The binder covers a patch of 3-methyl-2-oxobutanoate hydroxymethyltransferase where strands and loops present hydrophobic side chains, bordered by polar and charged ones.

Target sequence: MSEKQKPAEAVRDFFDFFHKKDTVSMKLMMVDHIILNSLIISETKGRKIIHTPVDSFLKSIAQIPDSVSFEERLIQIKTTNSKDIATVNASYEFYMNEGFTHNGTNVFTLLYIDDKWKIASITDTRQYP

Starting design, an 80-residue helical minibinder: SEEEKRQIWENLEELVEWLIRRARERGSDWLLEEAAPIIYNLAEHSFRDRRDREDFLESVYRKYPELREEFEEYLRRRRR

Modelled complex:
């Protein structure tokens, strides 16, 4: 049968959709109860964990103005894969209008369902210069 | 050129509006913690002339006064 997709390839596909603002395709890569959590590190206000509902996440991406360019640039990617579960740790730099805004690390948890890697959670950190 | 500066200014205004709209959907804490550093650093990147950058940021403060405290605290942190 066809070659099994690697988890890191699924994560790269997800970011390709993100950069195109293709939120329909992004949602299709997610499990129904995806968990989206972030640690925001602010020197003035300390550390804060936020949870983002998936529909709010996708809506904000769809609403990015067309005049604004943006890129989540993956720097180093490390994958741990065990049959039907994988993690992908991807350090990143984020750019808007070609200017650096923040960096951090994404941790994706993926589950192999119906011959595809689906995203079950994304936990990230965000550090501002 | 003045035309290029106006285009940069207008594009950044759209980005600021998007950041504020996104932050308001999440509540004021989200607005204050992420939008201010993003806006400041993009203004620094986009405007080479310090006066142009300061003029843009002042216009943002006037339109969104709730951001002024966050910018000032962010700038104090960067100096330390």
């Amino acid at each position: 049968m066809s070659e099994k997709q690697k988890p890191a390839e699924a994560v790269r596909d997800f970011f390709d959709f993100f950069h195109k603002k293709d939120t329909v395709s992004m949602k299709l890569m997610m499990v129904d109860h995806i968990i989206l959590n972030s640690l925001i590190i602010s020197e003035t206000k300390g550390r804060k964990i936020i949870h983002t509902p998936v529909d709010s996440f996708l809506k904000s991406i769809a609403q990015i103005p067309d005049s604004v360019s943006f890129e989540e640039r993956l720097i180093q990617i490390k994958t741990t894969n065990s049959k039907d579960i994988a993690t992908v740790n991807a350090s990143y730099e984020f750019y808007m209008n070609e200017g650096f805004t923040h960096n951090g690390t994404n941790v994706f948890t993926l589950l192999y369902i119906d011959d595809k890697w689906k995203i079950a959670s994304i936990t990230d950190t965000r550090q501002y210069p | 050129s003045e035309e290029e500066k106006r285009q940069i200014w207008e594009n950044l205004e759209e980005l600021v509006e998007w950041l504020i709209r996104r932050a308001r959907e999440r509540g004021s804490d989200w607005l204050l913690e992420e939008a201010a550093p993003i806006i400041y650093n993009l203004a620094e990147h986009s405007f080479r002339d310090r006066r142009d950058r300061e003029d843009f940021l002042e216009s943002v403060y006037r339109k969104y006064p709730e951001l002024r405290e966050e910018f000032e605290e962010y700038l104090r942190r960067r100096r330390r």

All structures and outcomes here are predictions from modelled interfaces, not measurements. Each step makes substitutions in the parent, the best binder so far, and only a better-ranking design replaces it.

Step 1. Binder E34 pairs with target R126 and hydrogen-bonds to Y128, while binder H45 rests on target E98 and G99. What do E34D and H45F do?

Prediction: The design ranks far worse, with no reliable placement. Aspartate may be too short to reach glutamate's partners, though either substitution could be responsible.

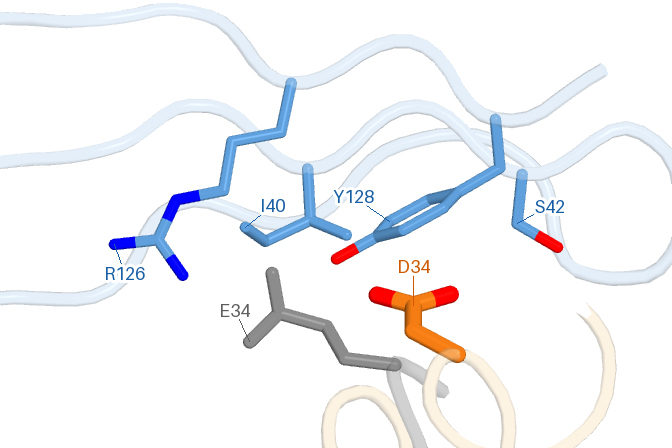
E34D (old side chain gray, new orange) near target I40, R126 and Y128 (blue). The close-ups each come from a single predicted structure, whose polar contacts are dashed; only those that persist from model to model count as bonds in the text.

Step 2. Binder H45 lies against target E98 and G99, and binder R77 grazes target T44. How do H45R and R77K fare?

Prediction: They rank lower. Binder R45 hydrogen-bonds to the target's E98 backbone and K77 meets target T44, so the contacts leave the decline unexplained.

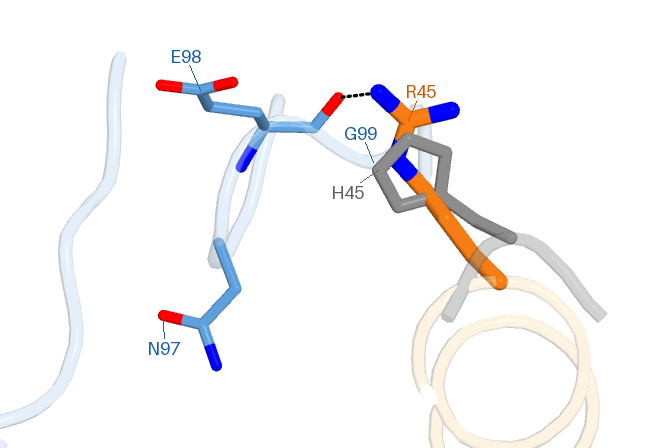
H45R beside target N97, E98 and G99.

Step 3. Binder N11, on helix 1, hardly reaches target S67. What follows from N11S?

Prediction: Tighter binding is expected, and S11 is kept. Serine hydrogen-bonds to target N97 and the S67 backbone, suggesting that a small hydroxyl fits between these loops.

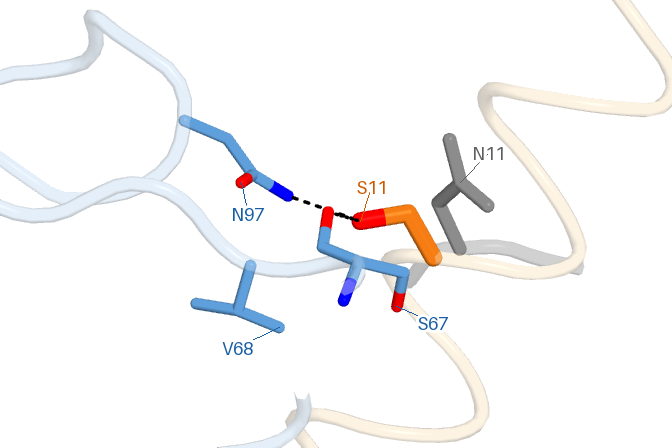
N11S beside target S67, V68 and N97.

Step 4. Binder L15 sits on target V68 and M96, and binder E25 forms a salt bridge with target K59. What about L15Y with E25F?

Prediction: This pair ranks far lower and yields no trustworthy pose. Tyrosine may crowd leucine's hydrophobic site, and phenylalanine cannot form the salt bridge.

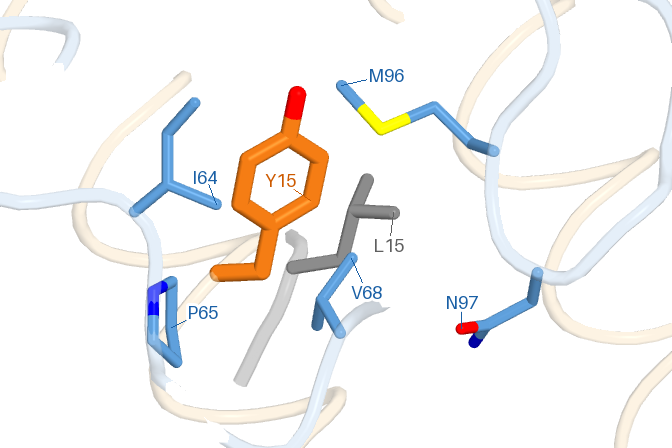
L15Y near target I64, V68 and M96.

Step 5. Binder N41 skims target F100 and P129, while binder R77 now engages target E43, T44 and P129. Do N41Y and R77K help?

Prediction: They are predicted to impair binding. Tyrosine leans on target P129, but lysine keeps only T44, perhaps giving up more than tyrosine adds.

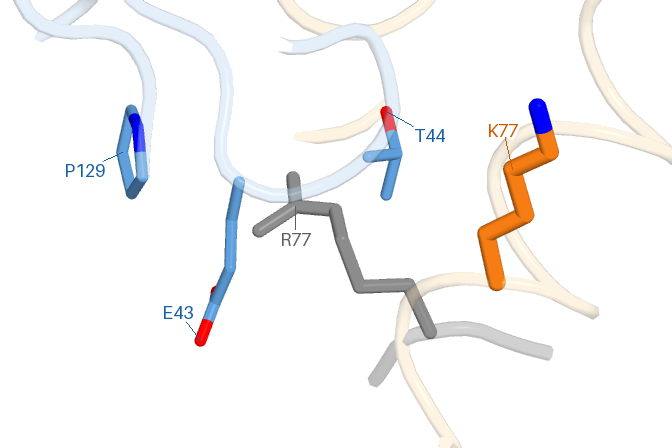
R77K beside target E43, T44 and P129.

Step 6. Binder S11 bridges target S67 and N97, and binder E25 pairs with target K59. What happens with S11L and E25L?

Prediction: The result ranks far worse, its pose uncertain. Leucine side chains can make neither polar interaction, a plausible cause.

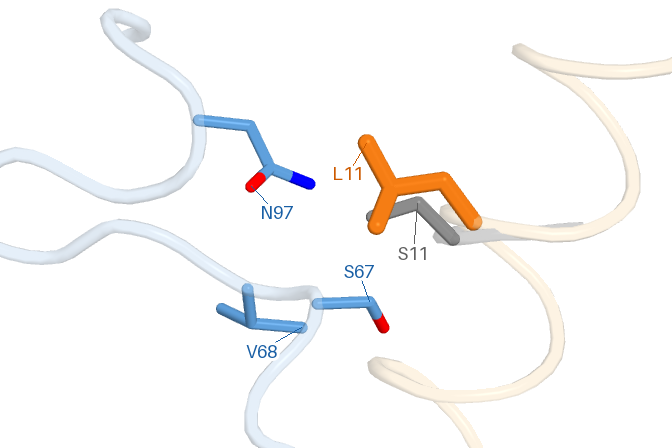
S11L near target S67, V68 and N97.

Step 7. Binder E34 pairs with target R126, and binder I38 covers target T101 and Y128. Binder E70 grazes target K45, while binder E73 touches target T44. How do E34F, I38Q, E70F and E73T fare?

Prediction: Weaker binding is expected. Binder F34 and Q38 still lie on target Y128, but positions 70 and 73 disengage. Losing E34's polar contacts probably contributes.

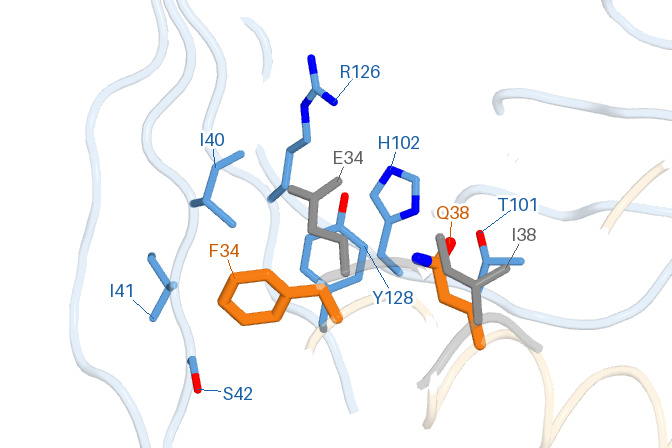
E34F and I38Q near target I40, T101, R126 and Y128.

Step 8. On helix 2, binder W30 touches target I40, S42, K45 and K48, while binder L31 has no lasting contact. What do W30I and L31V do?

Prediction: They rank higher and are carried forward. Binder I30 makes little contact, but V31 settles onto target I40 and I50. The smaller side chains may let the helix reseat on this hydrophobic surface.

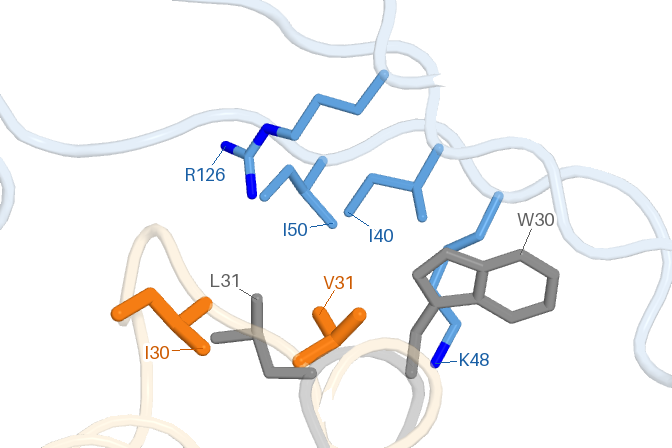
W30I and L31V near target I40, K48 and I50, with the old binder laid onto the new pose.

Step 9. Binder G27 skims target P53, and binder E34 engages target R126 and Y128. Binder Y74 hydrogen-bonds to target P129, while binder R77 touches target E43 and T44. What about G27P, E34D, Y74N and R77I?

Prediction: The set is predicted to be very harmful. Proline meets target P53, but aspartate bonds to target S42 instead of glutamate's partners, and positions 74 and 77 detach. As in step 1, E34D is suspect without being isolated.

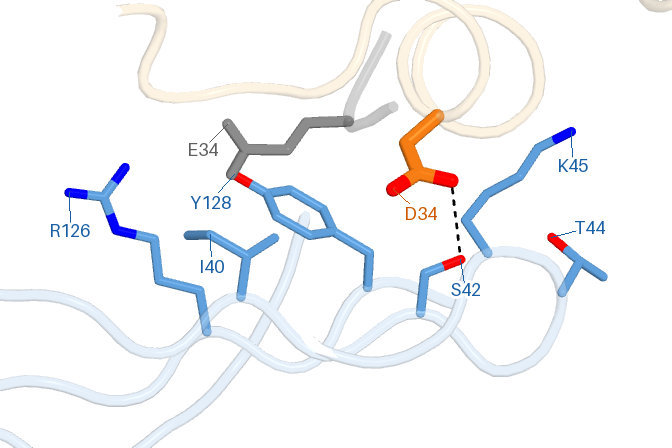
E34D near target S42, R126 and Y128.

Step 10. Binder N41 grazes target F100 and P129, and binder L42 covers target M96, G99 and T101. Do N41R and L42V help?

Prediction: This design ranks better and becomes the parent. Arginine lies along target T101 and hydrogen-bonds to the P129 backbone, while valine retains M96. The shorter neighbour may make room for arginine.

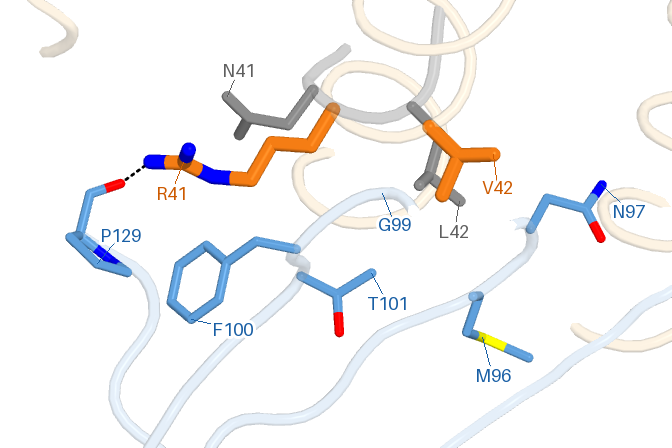
N41R and L42V beside target M96, T101 and P129.

Step 11. Binder E25 pairs with target K59, and binder V31 now only brushes target I50. What follows from E25L and V31M?

Prediction: Binding is predicted to weaken. Methionine reaches target I40, K48 and I50, but the salt bridge disappears, and binder W18 and R26 lose contacts with target S60. Extra bulk may shift the binder.

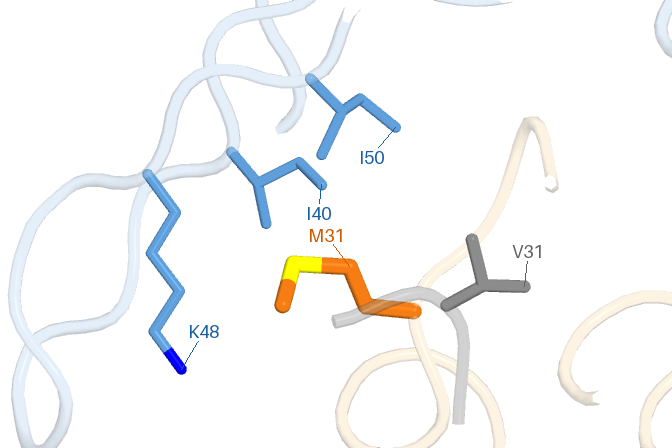
V31M beside target I40, K48 and I50.

Step 12. Binder L15 covers target V68 and M96, and binder E33 engages target K45 and K48. Binder V31 and Y74 graze target I50 and P129, respectively. How do L15A, V31F, E33S and Y74H fare?

Prediction: They rank far lower. Phenylalanine gains contacts much as methionine does, but alanine loses target M96 and serine loses the salt bridge to K48. An underfilled site at position 15 plausibly contributes.

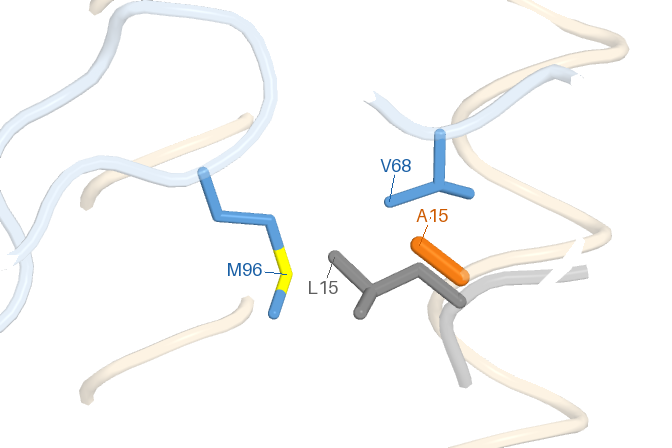
L15A beside target V68 and M96.

Step 13. Binder S11 bridges target S67 and N97, and binder I30 now touches target I40, K48 and I50. Binder E70 and R77 pair with target K45 and E43, respectively. What about S11D, I30Y, E70Y and R77Q?

Prediction: The combination ranks worse. Tyrosine 30 keeps target I40 and I50, and glutamine bonds to target S42 and Y128. Losing both salt bridges and serine's hydrogen bonds may outweigh that.

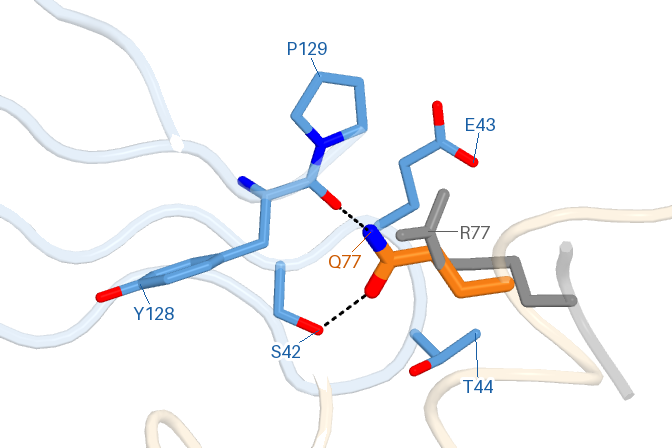
R77Q near target S42, E43 and Y128.

Step 14. Binder S46 skims target N97, while binder E73 touches target T44 and pairs with K45. What do S46D and E73Q do?

Prediction: They are predicted to be harmful. Aspartate hydrogen-bonds to target N97, but glutamine reduces the salt bridge to a hydrogen bond, possibly the costlier change.

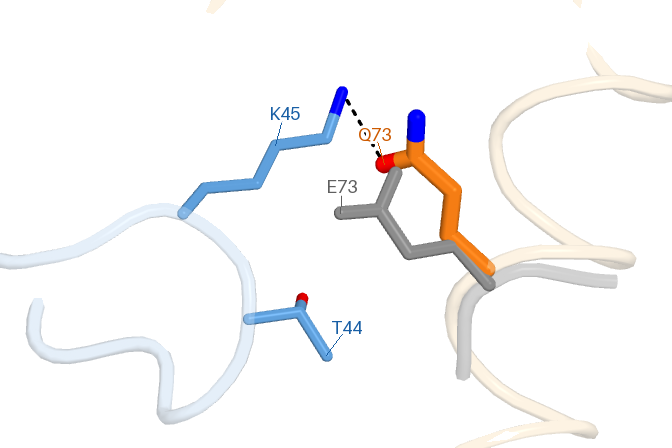
E73Q beside target T44 and K45.

Step 15. Binder V16 has no lasting contact, and binder R22 touches target S60 near the like-charged R126. Binder P37 rests on target Y128, while binder R77 engages target E43, T44 and Y128. How do V16S, R22L, P37I and R77T fare?

Prediction: They are predicted to improve binding, and all are kept. Leucine, isoleucine and threonine retain target S60, Y128 and T44, respectively, and binder S28 and D29 gain polar contacts with target K48 and K45. Relieving charge repulsion or removing a helical proline could explain the gain.

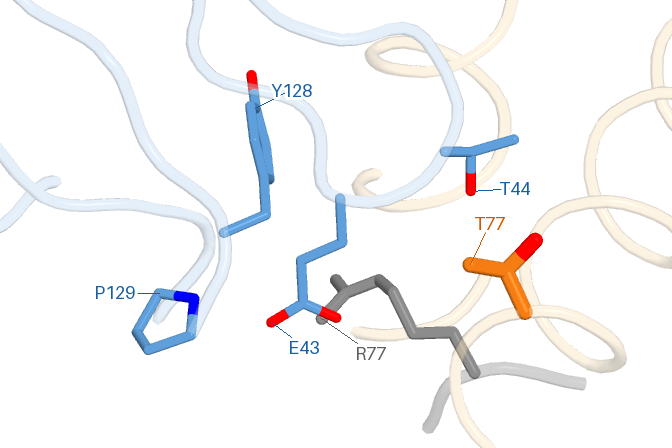
R77T near target E43, T44 and Y128.

Step 16. Binder S46 grazes target N97, and binder E70 pairs with target K45. What happens with S46N and E70D?

Prediction: The design ranks far worse. Asparagine bonds to the target's N97 backbone, but binder positions 70 and 29 both lose salt bridges to target K45, perhaps because the shorter acid unsettles that cluster.

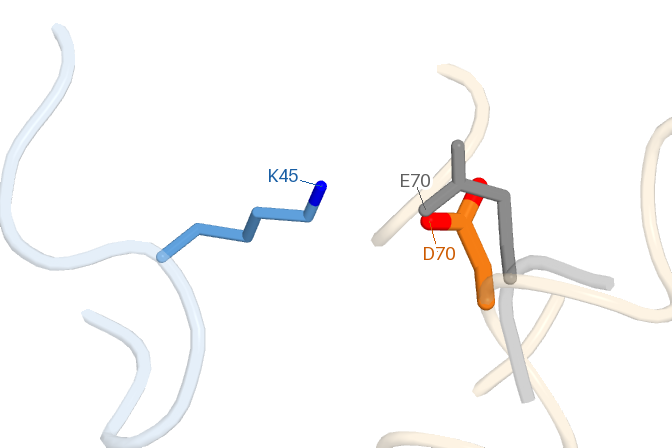
E70D beside target K45.

The best design comes from step 15 and ranks far above the start, with a confidently predicted interface. It carries N11S, V16S, R22L, W30I, L31V, P37I, N41R, L42V and R77T.

Final sequence: SEEEKRQIWESLEELSEWLIRLARERGSDIVLEEAAIIIYRVAEHSFRDRRDREDFLESVYRKYPELREEFEEYLRTRRR

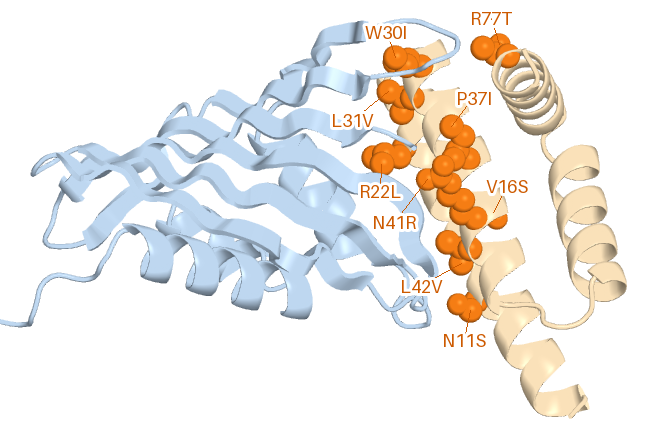
The final complex, target pale blue and binder pale orange, with side chains that differ from the start as orange spheres.

Most substitutions come in groups, so individual preferences are inferences. On binder helix 1, the predictions favor serine at 11 between target S67 and N97, leucine at 15 on target V68 and M96, and an uncharged residue at 22. Binder W18, never varied, spans target Q63 to P65 and M96.

On helix 2, they favor compact branched side chains at 30, 31 and 42, glutamate at 34 for target R126, and isoleucines at 37 and 38 on target Y128. Arginine at 41 and histidine at 45 hydrogen-bond to the target's backbone. On helix 4, glutamates at 70 and 73 complement target K45.

The predictions argue against shortening or neutralizing these glutamates, resizing position 15, enlarging 11, 31 or 46, and making 25 hydrophobic.